The surface this antibody covers is a patchwork of strands and loops, with aromatic and small side chains lying among charged ones. It belongs to a variant SH3 domain-containing protein from Pseudomonas, possibly a single domain of it, and the binder is an Fv made of heavy and light variable domains. All structures and binding effects here are model predictions, and experiments might show something different.

Target sequence: MKYVVIKSHRSEYPQPICFAKGALLTVGQRFEGHDGWQDWYLCSCQAQTPGWVPAQIIEALGVGQGRAREPYNAHELDVDPGQLIETLRALNGWYWCRRLSNGELGWLPGEVLHLQG

Starting binder: VH: DVQLQESGPSLVKPSQTLSLTCSVTGDSIEFKTWSWIRKFPGNRLEYMGFVSYKGPTLYNPSLKSRISITRDTSKNQYYLDLNSVTTEDTATYYCANKGLQYWGQGTLVTVSA VL: DIVLTQSPATLSVTPGNSVSLSCRASQSVGKLLHWYQQKSHESPRLLIKYANELVSGIPSRFSGSGSGTDFTLSINSVETEDFGMYFCQQNSGFTPTFGGGTKLEIK

Predicted structure:
């Protein structure tokens, strides 16, 4: 599906959490909010800054512990209004996207995107 | 450049709620994460918590039952409420961005009868 | 929580001499260790990020080293404006934490 950006977005995470399938995770607090942020957990993996991980990625192994069901990269795109975006996956109100102008991949919140008609 | 400025009372009585405001200029708070930190007498720093995009929070467990961090994007401000204060909450309070690179000037809050 | 232990608590130095400040973490933080300076009546100032990356605008006499649990902030040829408190801070754990600080003072 192709989208146009309608609001700017900037990443706050210079080194976003990233891991391969099967990585061991320490699973922290569940996201306590609404508007599609449900089903995210604050996780750590190795010596990386903790980041939000979709529950779908986490296989529970016990209290506070999990394993990655698949590879995950929390990188977010930096975008401005008018940029063209192709969405590749949707999880919990966020889209894994490709910027059409340069092929860069990353997450964007759904509210900054508008479906092209 | 982003600038942060704390405001609120300098004196709070025990058992009351300490309430502070951080005013942010030079950037919108809407899509970013914003922190509160405090420094006690004796130079100990404590990370208190953050409020992030669409309002989710993280609180230091030592403060969890007493702390609330909220925001108002229409005023470009975010807030600290700390309930049931004691003299041990006397500190200089700072607001800061997520990366702890941009800090406000700090505001001393004294908790005293 | 990850405890950061800074040593020494106080370091007296004559301007022009060099010093090293230590920060030890209770568990590995990788390179997620940052250094701050705080002078009296000022907010903390970020000096070094990610153990060894000098922040833009910070004098080159400051440098950082280390990884895992042991970290060092070095100040080559201390100047009079360098006196004050120095803190390390980690963001590898779920809650960021700070070290107890080292006071750098004139000998």
């Amino acid at each position: 599906m192709k989208y146009v950006v309608i609001k700017s977005h900037r990443s706050e995470y210079p080194q976003p959490i990233c891991f391969a399938k099967g990585a061991l995770l320490t699973v922290g607090q569940r996201f306590e909010g609404h508007d599609g942020w449900q089903d995210w957990y604050l996780c750590s993996c190795q010596a990386q800054t903790p980041g939000w991980v979709p529950a779908q990625i986490i296989e529970a192994l016990g209290v506070g512990q999990g394993r990655a069901r698949e590879p995950y990269n929390a990188h977010e795109l930096d975008v401005d209004p008018g940029q063209l975006i192709e969405t590749l996956r949707a999880l919990n109100g966020w889209y894994w996207c490709r910027r059409l102008s340069n092929g860069e991949l990353g997450w964007l919140p759904g509210e900054v995107l508008h479906l092209q008609g | 450049d982003v600038q942060l400025q704390e405001s609120g009372p300098s004196l709070v009585k025990p058992s009351q709620t300490l309430s502070l405001t951080c005013s942010v200029t030079g950037d919108s708070i809407e899509f970013k994460t914003w922190s509160w930190i405090r420094k006690f007498p004796g130079n100990r720093l404590e990370y208190m918590g953050f409020v992030s995009y669409k309002g989710p929070t993280l609180y230091n467990p030592s403060l969890k039952s007493r702390i609330s961090i909220t925001r108002d994007t229409s005023k470009n401000q975010y807030y600290l409420d700390l309930n049931s204060v004691t003299t041990e909450d006397t500190a200089t309070y700072y607001c800061a961005n997520k990366g702890l690179q941009y800090w406000g000037q700090g505001t001393l809050v004294t908790v005293s009868a | 929580d990850i405890v950061l232990t800074q040593s020494p608590a106080t370091l007296s130095v004559t301007p022009g001499n060099s010093v090293s400040l230590s920060c030890r973490a209770s568990q590995s933080v990788g390179k997620l260790l940052h250094w701050y300076q705080q002078k009296s009546h000022e907010s903390p100032r970020l000096l070094i990020k990610y153990a060894n990356e000098l922040v833009s605008g910070i004098p080159s006499r400051f440098s950082g080293s280390g990884s895992g649990t042991d970290f060092t902030l070095s100040i080559n040829s201390v100047e009079t404006e360098d006196f004050g408190m120095y803190f390390c801070q980690q963001n590898s754990g779920f809650t960021p934490t700070f070290g107890g600080g080292t006071k750098l003072e004139i000998k």

Numbering is sequential along each chain rather than following an antibody scheme. Binder residues are marked heavy or light, and all others are the target's. Each mutant is built on the best design so far and compared with it.

What happens with light Ser92→Phe + Phe94→Thr, both in CDR-L3? Computed binding goes down sharply, and the starting design stays. Light Ser92 only grazes target Ala47, Gln48 and Pro50, while light Phe94 rests on Thr26, Gly28, Leu42, Cys43, Ser44 and Pro50. The mutant cannot be placed with confidence, so its contacts are unknown. Threonine probably covers too little of that patch, but the added ring could also be responsible.

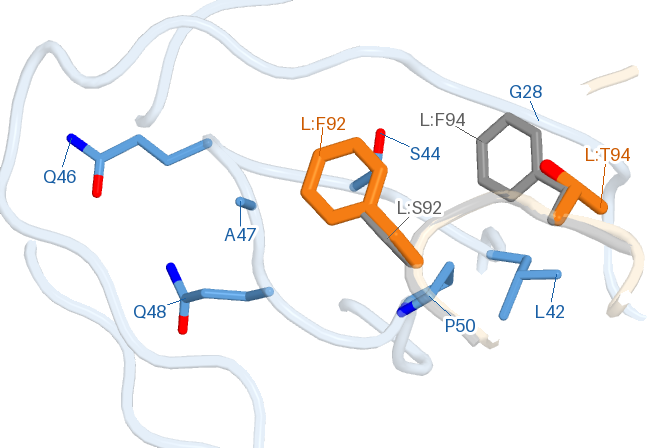
Light Ser92→Phe + Phe94→Thr overlaid on the earlier pose near target Leu42, Gln48 and Pro50, with old side chains gray, new ones orange and target residues blue. Each close-up shows one of several predicted models, with close polar atoms joined by dashes; the description keeps to bonds found in a majority of the models.

How does heavy Pro56→Met + Lys98→Leu fare? Predicted binding is improved, and both swaps are carried forward. In CDR-H2, heavy Pro56 touches target Phe31, whereas methionine also reaches Trp40 and Trp52. In CDR-H3, leucine keeps the lysine's contact with target Tyr13 and adds Glu12. A flexible, sulfur-bearing chain is a natural partner for aromatic rings, though this mutant cannot divide the credit between its swaps.

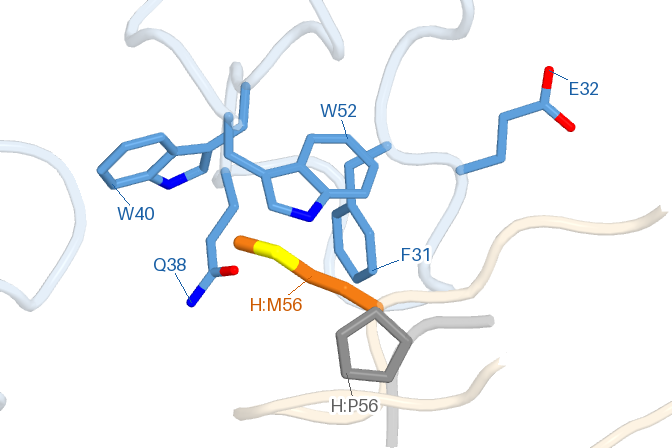
Heavy Pro56→Met beside target Phe31, Trp40 and Trp52.

What does heavy Lys54→Gln do in CDR-H2? It is expected to hurt badly and is dropped. Heavy Lys54 forms a salt bridge with target Glu111, and the mutant has no reliable pose. Neutral glutamine cannot form that ion pair and presumably offers little in exchange.

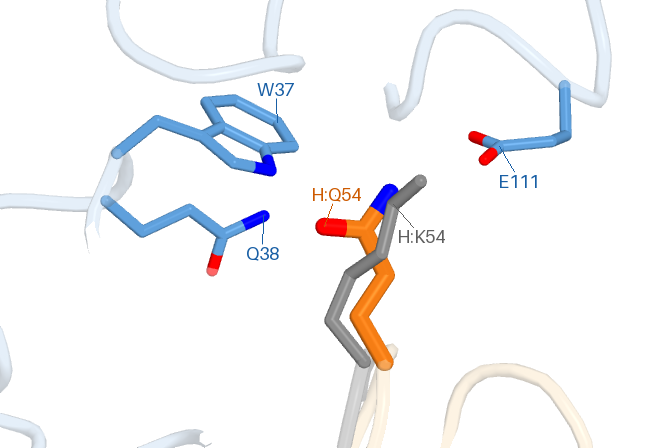
Heavy Lys54→Gln superposed on the earlier pose, near target Trp37 and Glu111.

What is the effect of light Phe94→Trp? Predicted binding is greatly reduced, so phenylalanine stays. Its ring lies across target Thr26, Val27, Gly28, Leu42, Cys43, Ser44 and Pro50, and with tryptophan the model finds no convincing arrangement. The larger double ring may fit this patch poorly, which would mean that shape matters here as well as aromatic character.

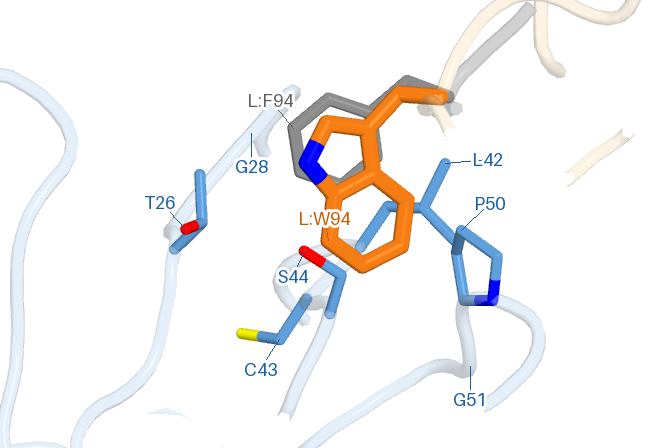
Light Phe94→Trp overlaid on the earlier pose, with target Thr26, Gly28, Leu42 and Pro50.

Where does heavy Thr57→His, in CDR-H2, lead? Computed binding goes up, and histidine joins the best design so far. Heavy Thr57 makes a backbone hydrogen bond with target Gln29, while histidine only brushes Gln29 and Trp52. These contacts do not explain the gain.

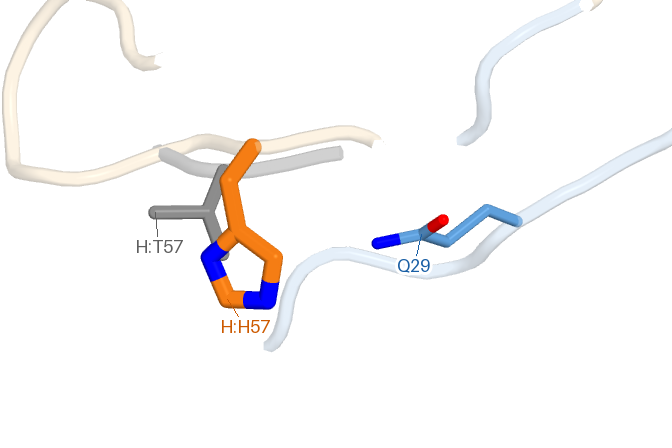
Heavy Thr57→His next to target Gln29.

How does heavy Met56→Ile compare? The swap is expected to hurt a great deal and is not kept. Methionine packs against target Phe31, Trp40 and Trp52, but the isoleucine mutant yields no trustworthy pose. Both side chains are hydrophobic, so the difference probably lies in shape: isoleucine is shorter and branches close to the backbone.

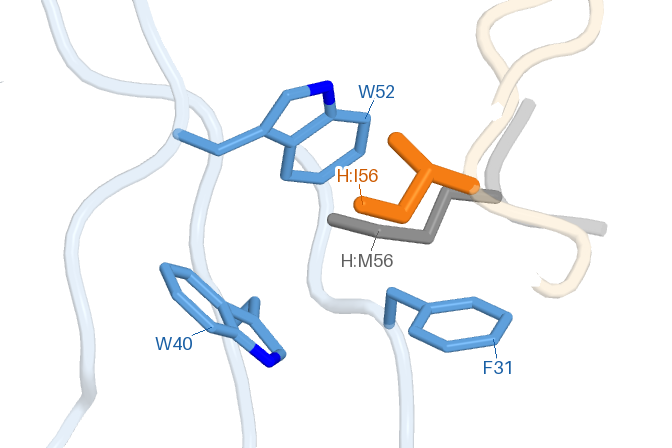
Heavy Met56→Ile superposed on the earlier pose, by target Phe31, Trp40 and Trp52.

What comes of heavy Gly99→Val in CDR-H3? Predicted binding is improved, and valine is carried forward. Glycine has no lasting contact with the target, whereas valine packs against target Pro14. A small nonpolar side chain suits a proline ring, and this added contact plausibly accounts for the gain.

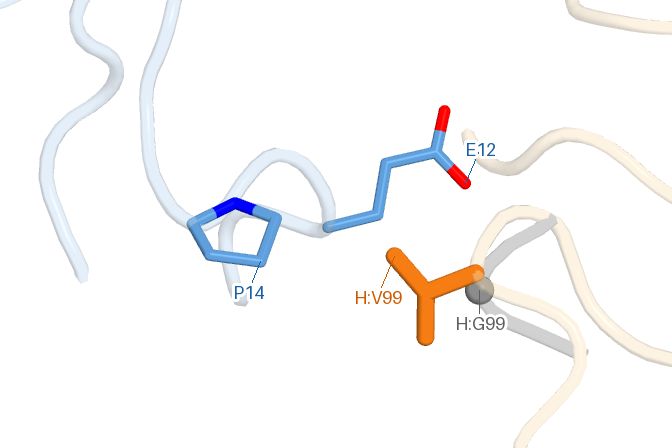
Heavy Gly99→Val with target Glu12 and Pro14.

What follows from heavy Phe31→Asn in CDR-H1? Computed binding goes down steeply, and the swap is discarded. Heavy Phe31 now packs on target His9, Pro109, Glu111 and Val112, while asparagine merely skims Lys7, Glu12 and Glu111. Heavy Met56 trades target Trp40 for Trp37, and heavy His57 gains a backbone hydrogen bond with Gln29, but heavy Lys32 loses Arg10. A small amide apparently cannot replace the broad face of the ring.

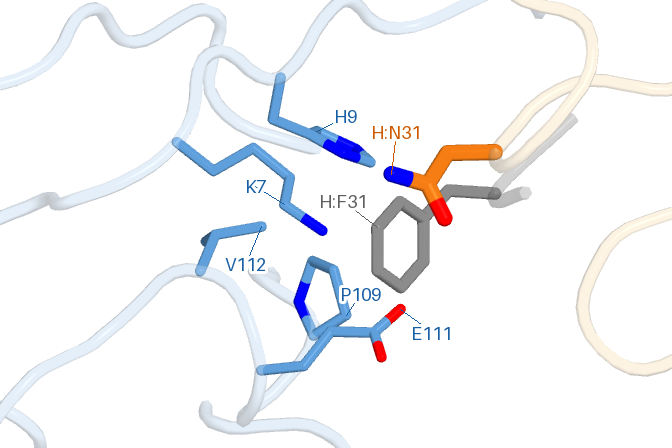
Heavy Phe31→Asn among target Lys7, His9, Pro109, Glu111 and Val112.

How does the design respond to heavy Met56→Tyr + His57→Thr? Predicted binding is much reduced, and neither swap stays. The pair replaces the methionine lying on target Phe31, Trp40 and Trp52 and the histidine lightly touching Gln29 and Trp52, and no dependable pose results. Returning to threonine undoes an earlier gain, and a rigid tyrosine may also fit poorly, but their effects cannot be separated.

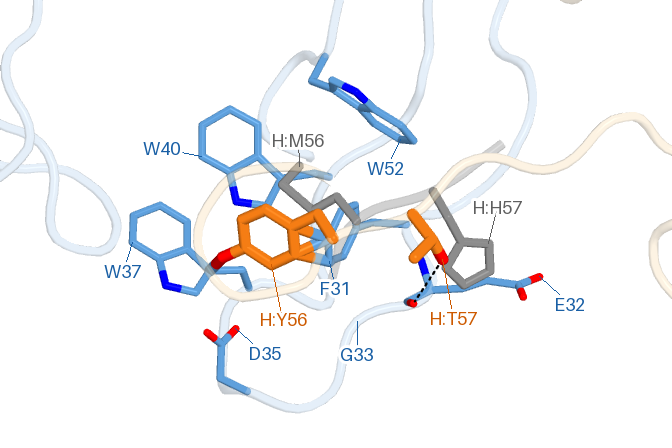
Heavy Met56→Tyr + His57→Thr near target Phe31, Trp37, Trp40 and Trp52.

What about heavy Phe31→Leu + Gly55→Tyr? The pair is expected to hurt severely and is set aside. Leucine only grazes target His9, Glu12 and Val112, where phenylalanine packs firmly. In CDR-H2, heavy Tyr55 makes no more than the glycine's faint contact with target Phe31. Heavy Tyr53 gains target Pro109, but heavy Lys32 loses Arg10 and heavy Lys54 loses Trp37. Weaker packing at heavy 31 echoes the asparagine mutant, although replacing a flexible glycine could also strain the loop.

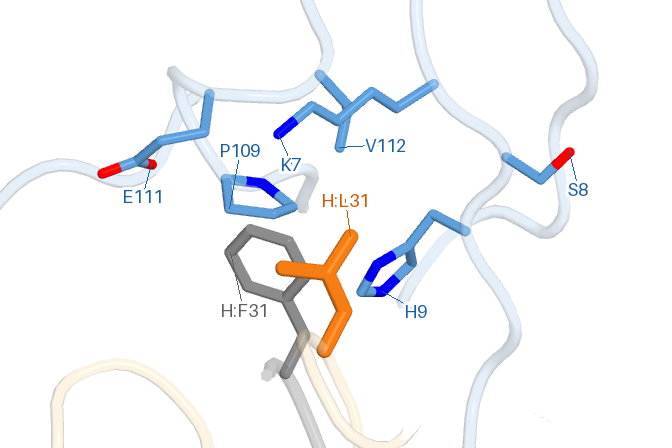
Heavy Phe31→Leu with target His9, Pro109, Glu111 and Val112.

What does heavy Met56→Asn bring? Computed binding goes down a long way, so methionine remains. Asparagine keeps target Phe31 but loses Trp40 and Trp52. Light Leu32 picks up target Thr49, while heavy Phe31 loses His9 and Pro109 and heavy Lys32 loses Arg10. The short, polar side chain seems ill suited to filling the aromatic cluster.

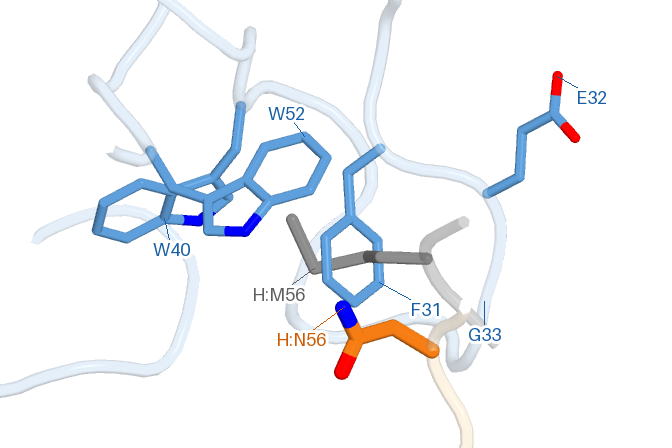
Heavy Met56→Asn beside target Phe31, Trp40 and Trp52.

And heavy Met56→Trp? Predicted binding is strongly reduced, and the mutant is dropped. Tryptophan touches target Phe31, Trp40 and Trp52 just as methionine does, so those contacts alone do not explain the result. Elsewhere heavy Tyr53 gains target Pro109, but heavy Phe31 loses His9, heavy Lys32 loses Arg10 and light Asn91 loses its packing on Thr49. The bulky ring may fit only by shifting the rest of the antibody.

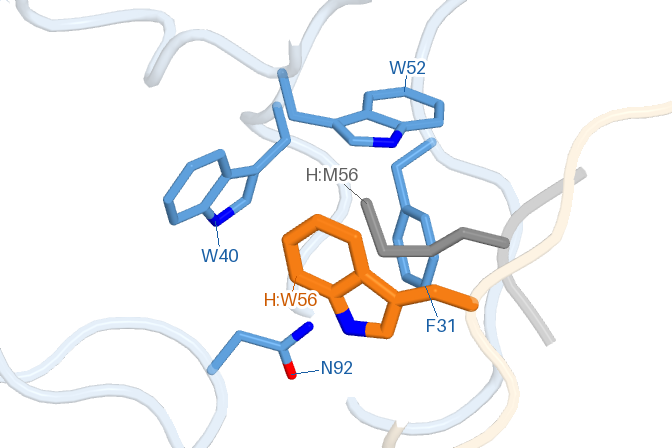
Heavy Met56→Trp near target Phe31, Trp40, Trp52 and Asn92.

What results from heavy Lys54→Tyr + Leu58→Asn, both in CDR-H2? The pair is expected to help, and this mutant becomes the best design so far. Heavy Lys54 packs on target Phe31 and Trp37 and pairs with Glu111. Tyrosine gives up the salt bridge, keeps both rings, adds Trp40 and Trp94, and hydrogen-bonds to Trp94. Heavy Asn58 touches target Leu42, as leucine does. Heavy Phe50 gains target Leu42 and heavy Tyr53 gains Trp40, while heavy Phe31 loses His9. Richer aromatic packing may outweigh the lost ion pair, though neither swap is tested alone.

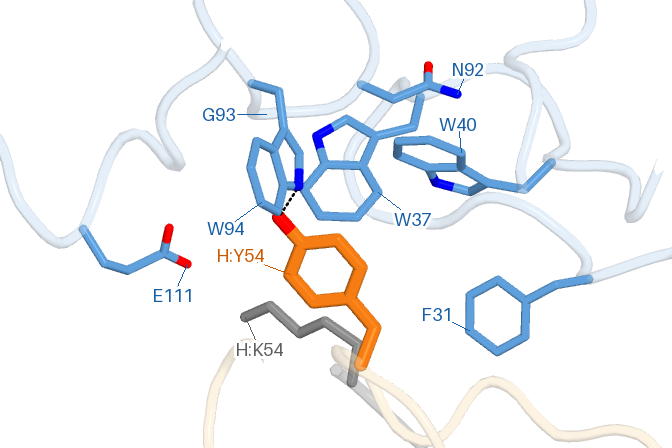
Heavy Lys54→Tyr among target Phe31, Trp37, Trp40, Trp94 and Glu111.

How does heavy Tyr54→Arg turn out? Computed binding goes down, and tyrosine stays. Arginine restores the salt bridge with target Glu111 and keeps Trp37, but gives up Phe31, Trp40 and Trp94, including the hydrogen bond. Heavy Phe31 regains target His9, while heavy Tyr53 loses Trp40. With only one residue changed, this suggests that tyrosine's contacts are worth more here than the charge pair.

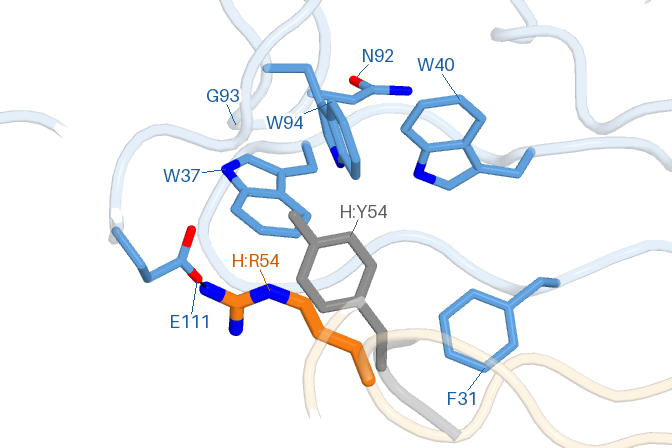
Heavy Tyr54→Arg with target Trp37, Trp40, Trp94 and Glu111.

What does the model make of heavy Met56→Tyr + Leu98→Lys? Predicted binding is heavily reduced, and both swaps are discarded. Methionine lies against target Phe31, Trp40 and Trp52, and leucine against Glu12 and Tyr13, but the mutant's pose is too uncertain to read. Both mutants carrying heavy Tyr56 fare poorly, which casts suspicion on it, yet each also reverses another retained swap.

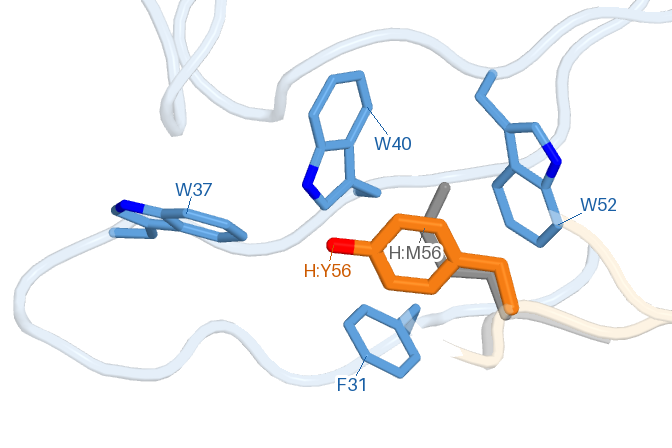
Heavy Met56→Tyr overlaid on the earlier pose, by target Phe31, Trp37, Trp40 and Trp52.

What changes with heavy Tyr54→Gly? It is expected to hurt greatly and is not adopted. Tyrosine's packing on target Phe31, Trp37, Trp40 and Trp94 and its hydrogen bond shrink to a faint touch on Phe31. Glycine offers neither a ring nor a charge, which may be why it costs more than arginine.

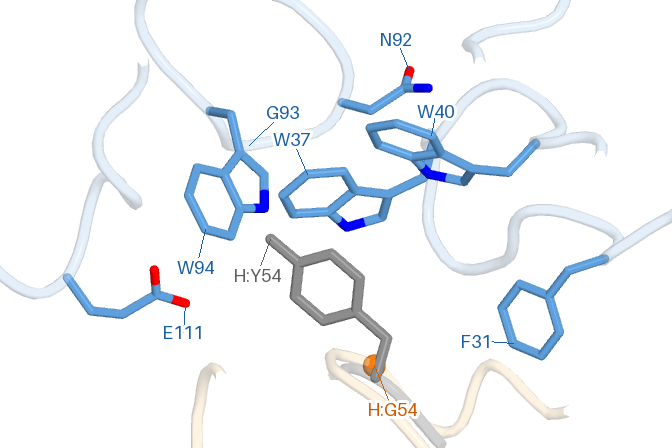
Heavy Tyr54→Gly near target Phe31, Trp37, Trp40 and Trp94.

What is the outcome of heavy Asn58→Thr? Predicted binding is reduced, so asparagine is retained. Threonine exchanges packing on target Leu42 for a hydrogen bond with Gln29, and heavy Val99 loses Pro14. An exposed hydrogen bond competes with water and may not repay the lost packing.

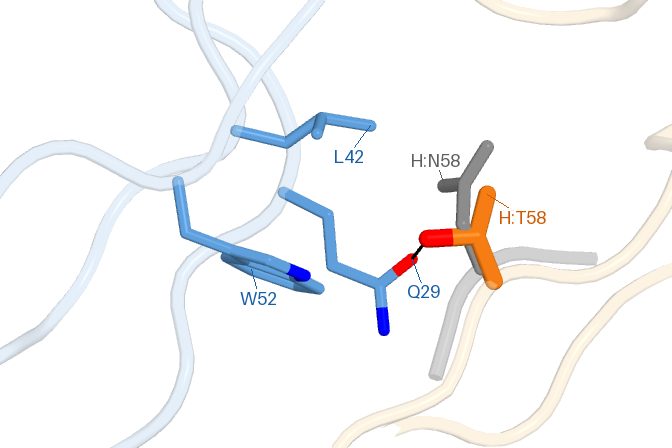
Heavy Asn58→Thr with target Gln29, Leu42 and Trp52.

The best design overall carries heavy Lys54→Tyr + Pro56→Met + Thr57→His + Leu58→Asn + Lys98→Leu + Gly99→Val, with the light chain unchanged. Its predicted binding is greatly improved over the start, and its interface is modelled with confidence.

Final binder: VH: DVQLQESGPSLVKPSQTLSLTCSVTGDSIEFKTWSWIRKFPGNRLEYMGFVSYYGMHNYNPSLKSRISITRDTSKNQYYLDLNSVTTEDTATYYCANLVLQYWGQGTLVTVSA VL: DIVLTQSPATLSVTPGNSVSLSCRASQSVGKLLHWYQQKSHESPRLLIKYANELVSGIPSRFSGSGSGTDFTLSINSVETEDFGMYFCQQNSGFTPTFGGGTKLEIK

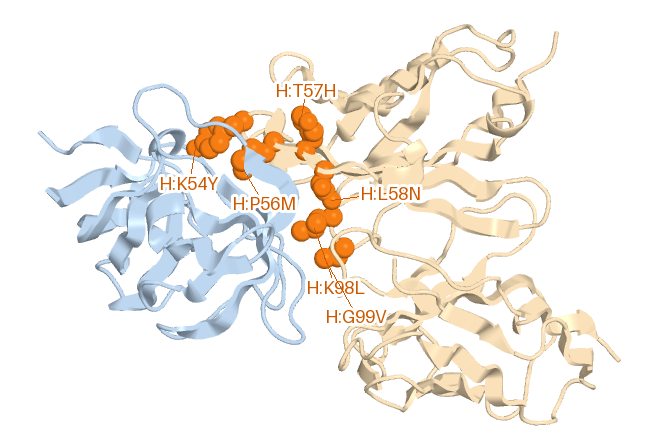
The whole final complex, with the target pale blue, the binder pale orange and side chains that differ from the start as orange spheres.

The predictions favor a binder that fills the target's aromatic cluster of Phe31, Trp37, Trp40, Trp52 and Trp94 with well-matched shapes. Tyrosine at heavy 54 supplies packing and a hydrogen bond, and flexible methionine at heavy 56 beats isoleucine, asparagine and tryptophan. Phenylalanine is preferred at heavy 31, finally resting on target Trp94, Pro109 and Glu111, and at light 94, over the patch around Gly28, Leu42 and Pro50.

Along the target loop from Glu12 to Pro14, the predictions favor nonpolar valine at heavy 99, with leucine at heavy 98 supported only in paired swaps. Asparagine at heavy 58 and histidine at heavy 57 both outdo threonine, the latter for unclear reasons. Polar contacts from heavy Glu30 to target Lys7, heavy Thr33 to Glu12 and light Asn91 to Thr49 also feature, though untested by swaps. The changes to avoid, by these predictions, are shrinking the rings at heavy 31 and 54, adding bulk at heavy 56 or light 94, and trading broad packing for a lone salt bridge or hydrogen bond.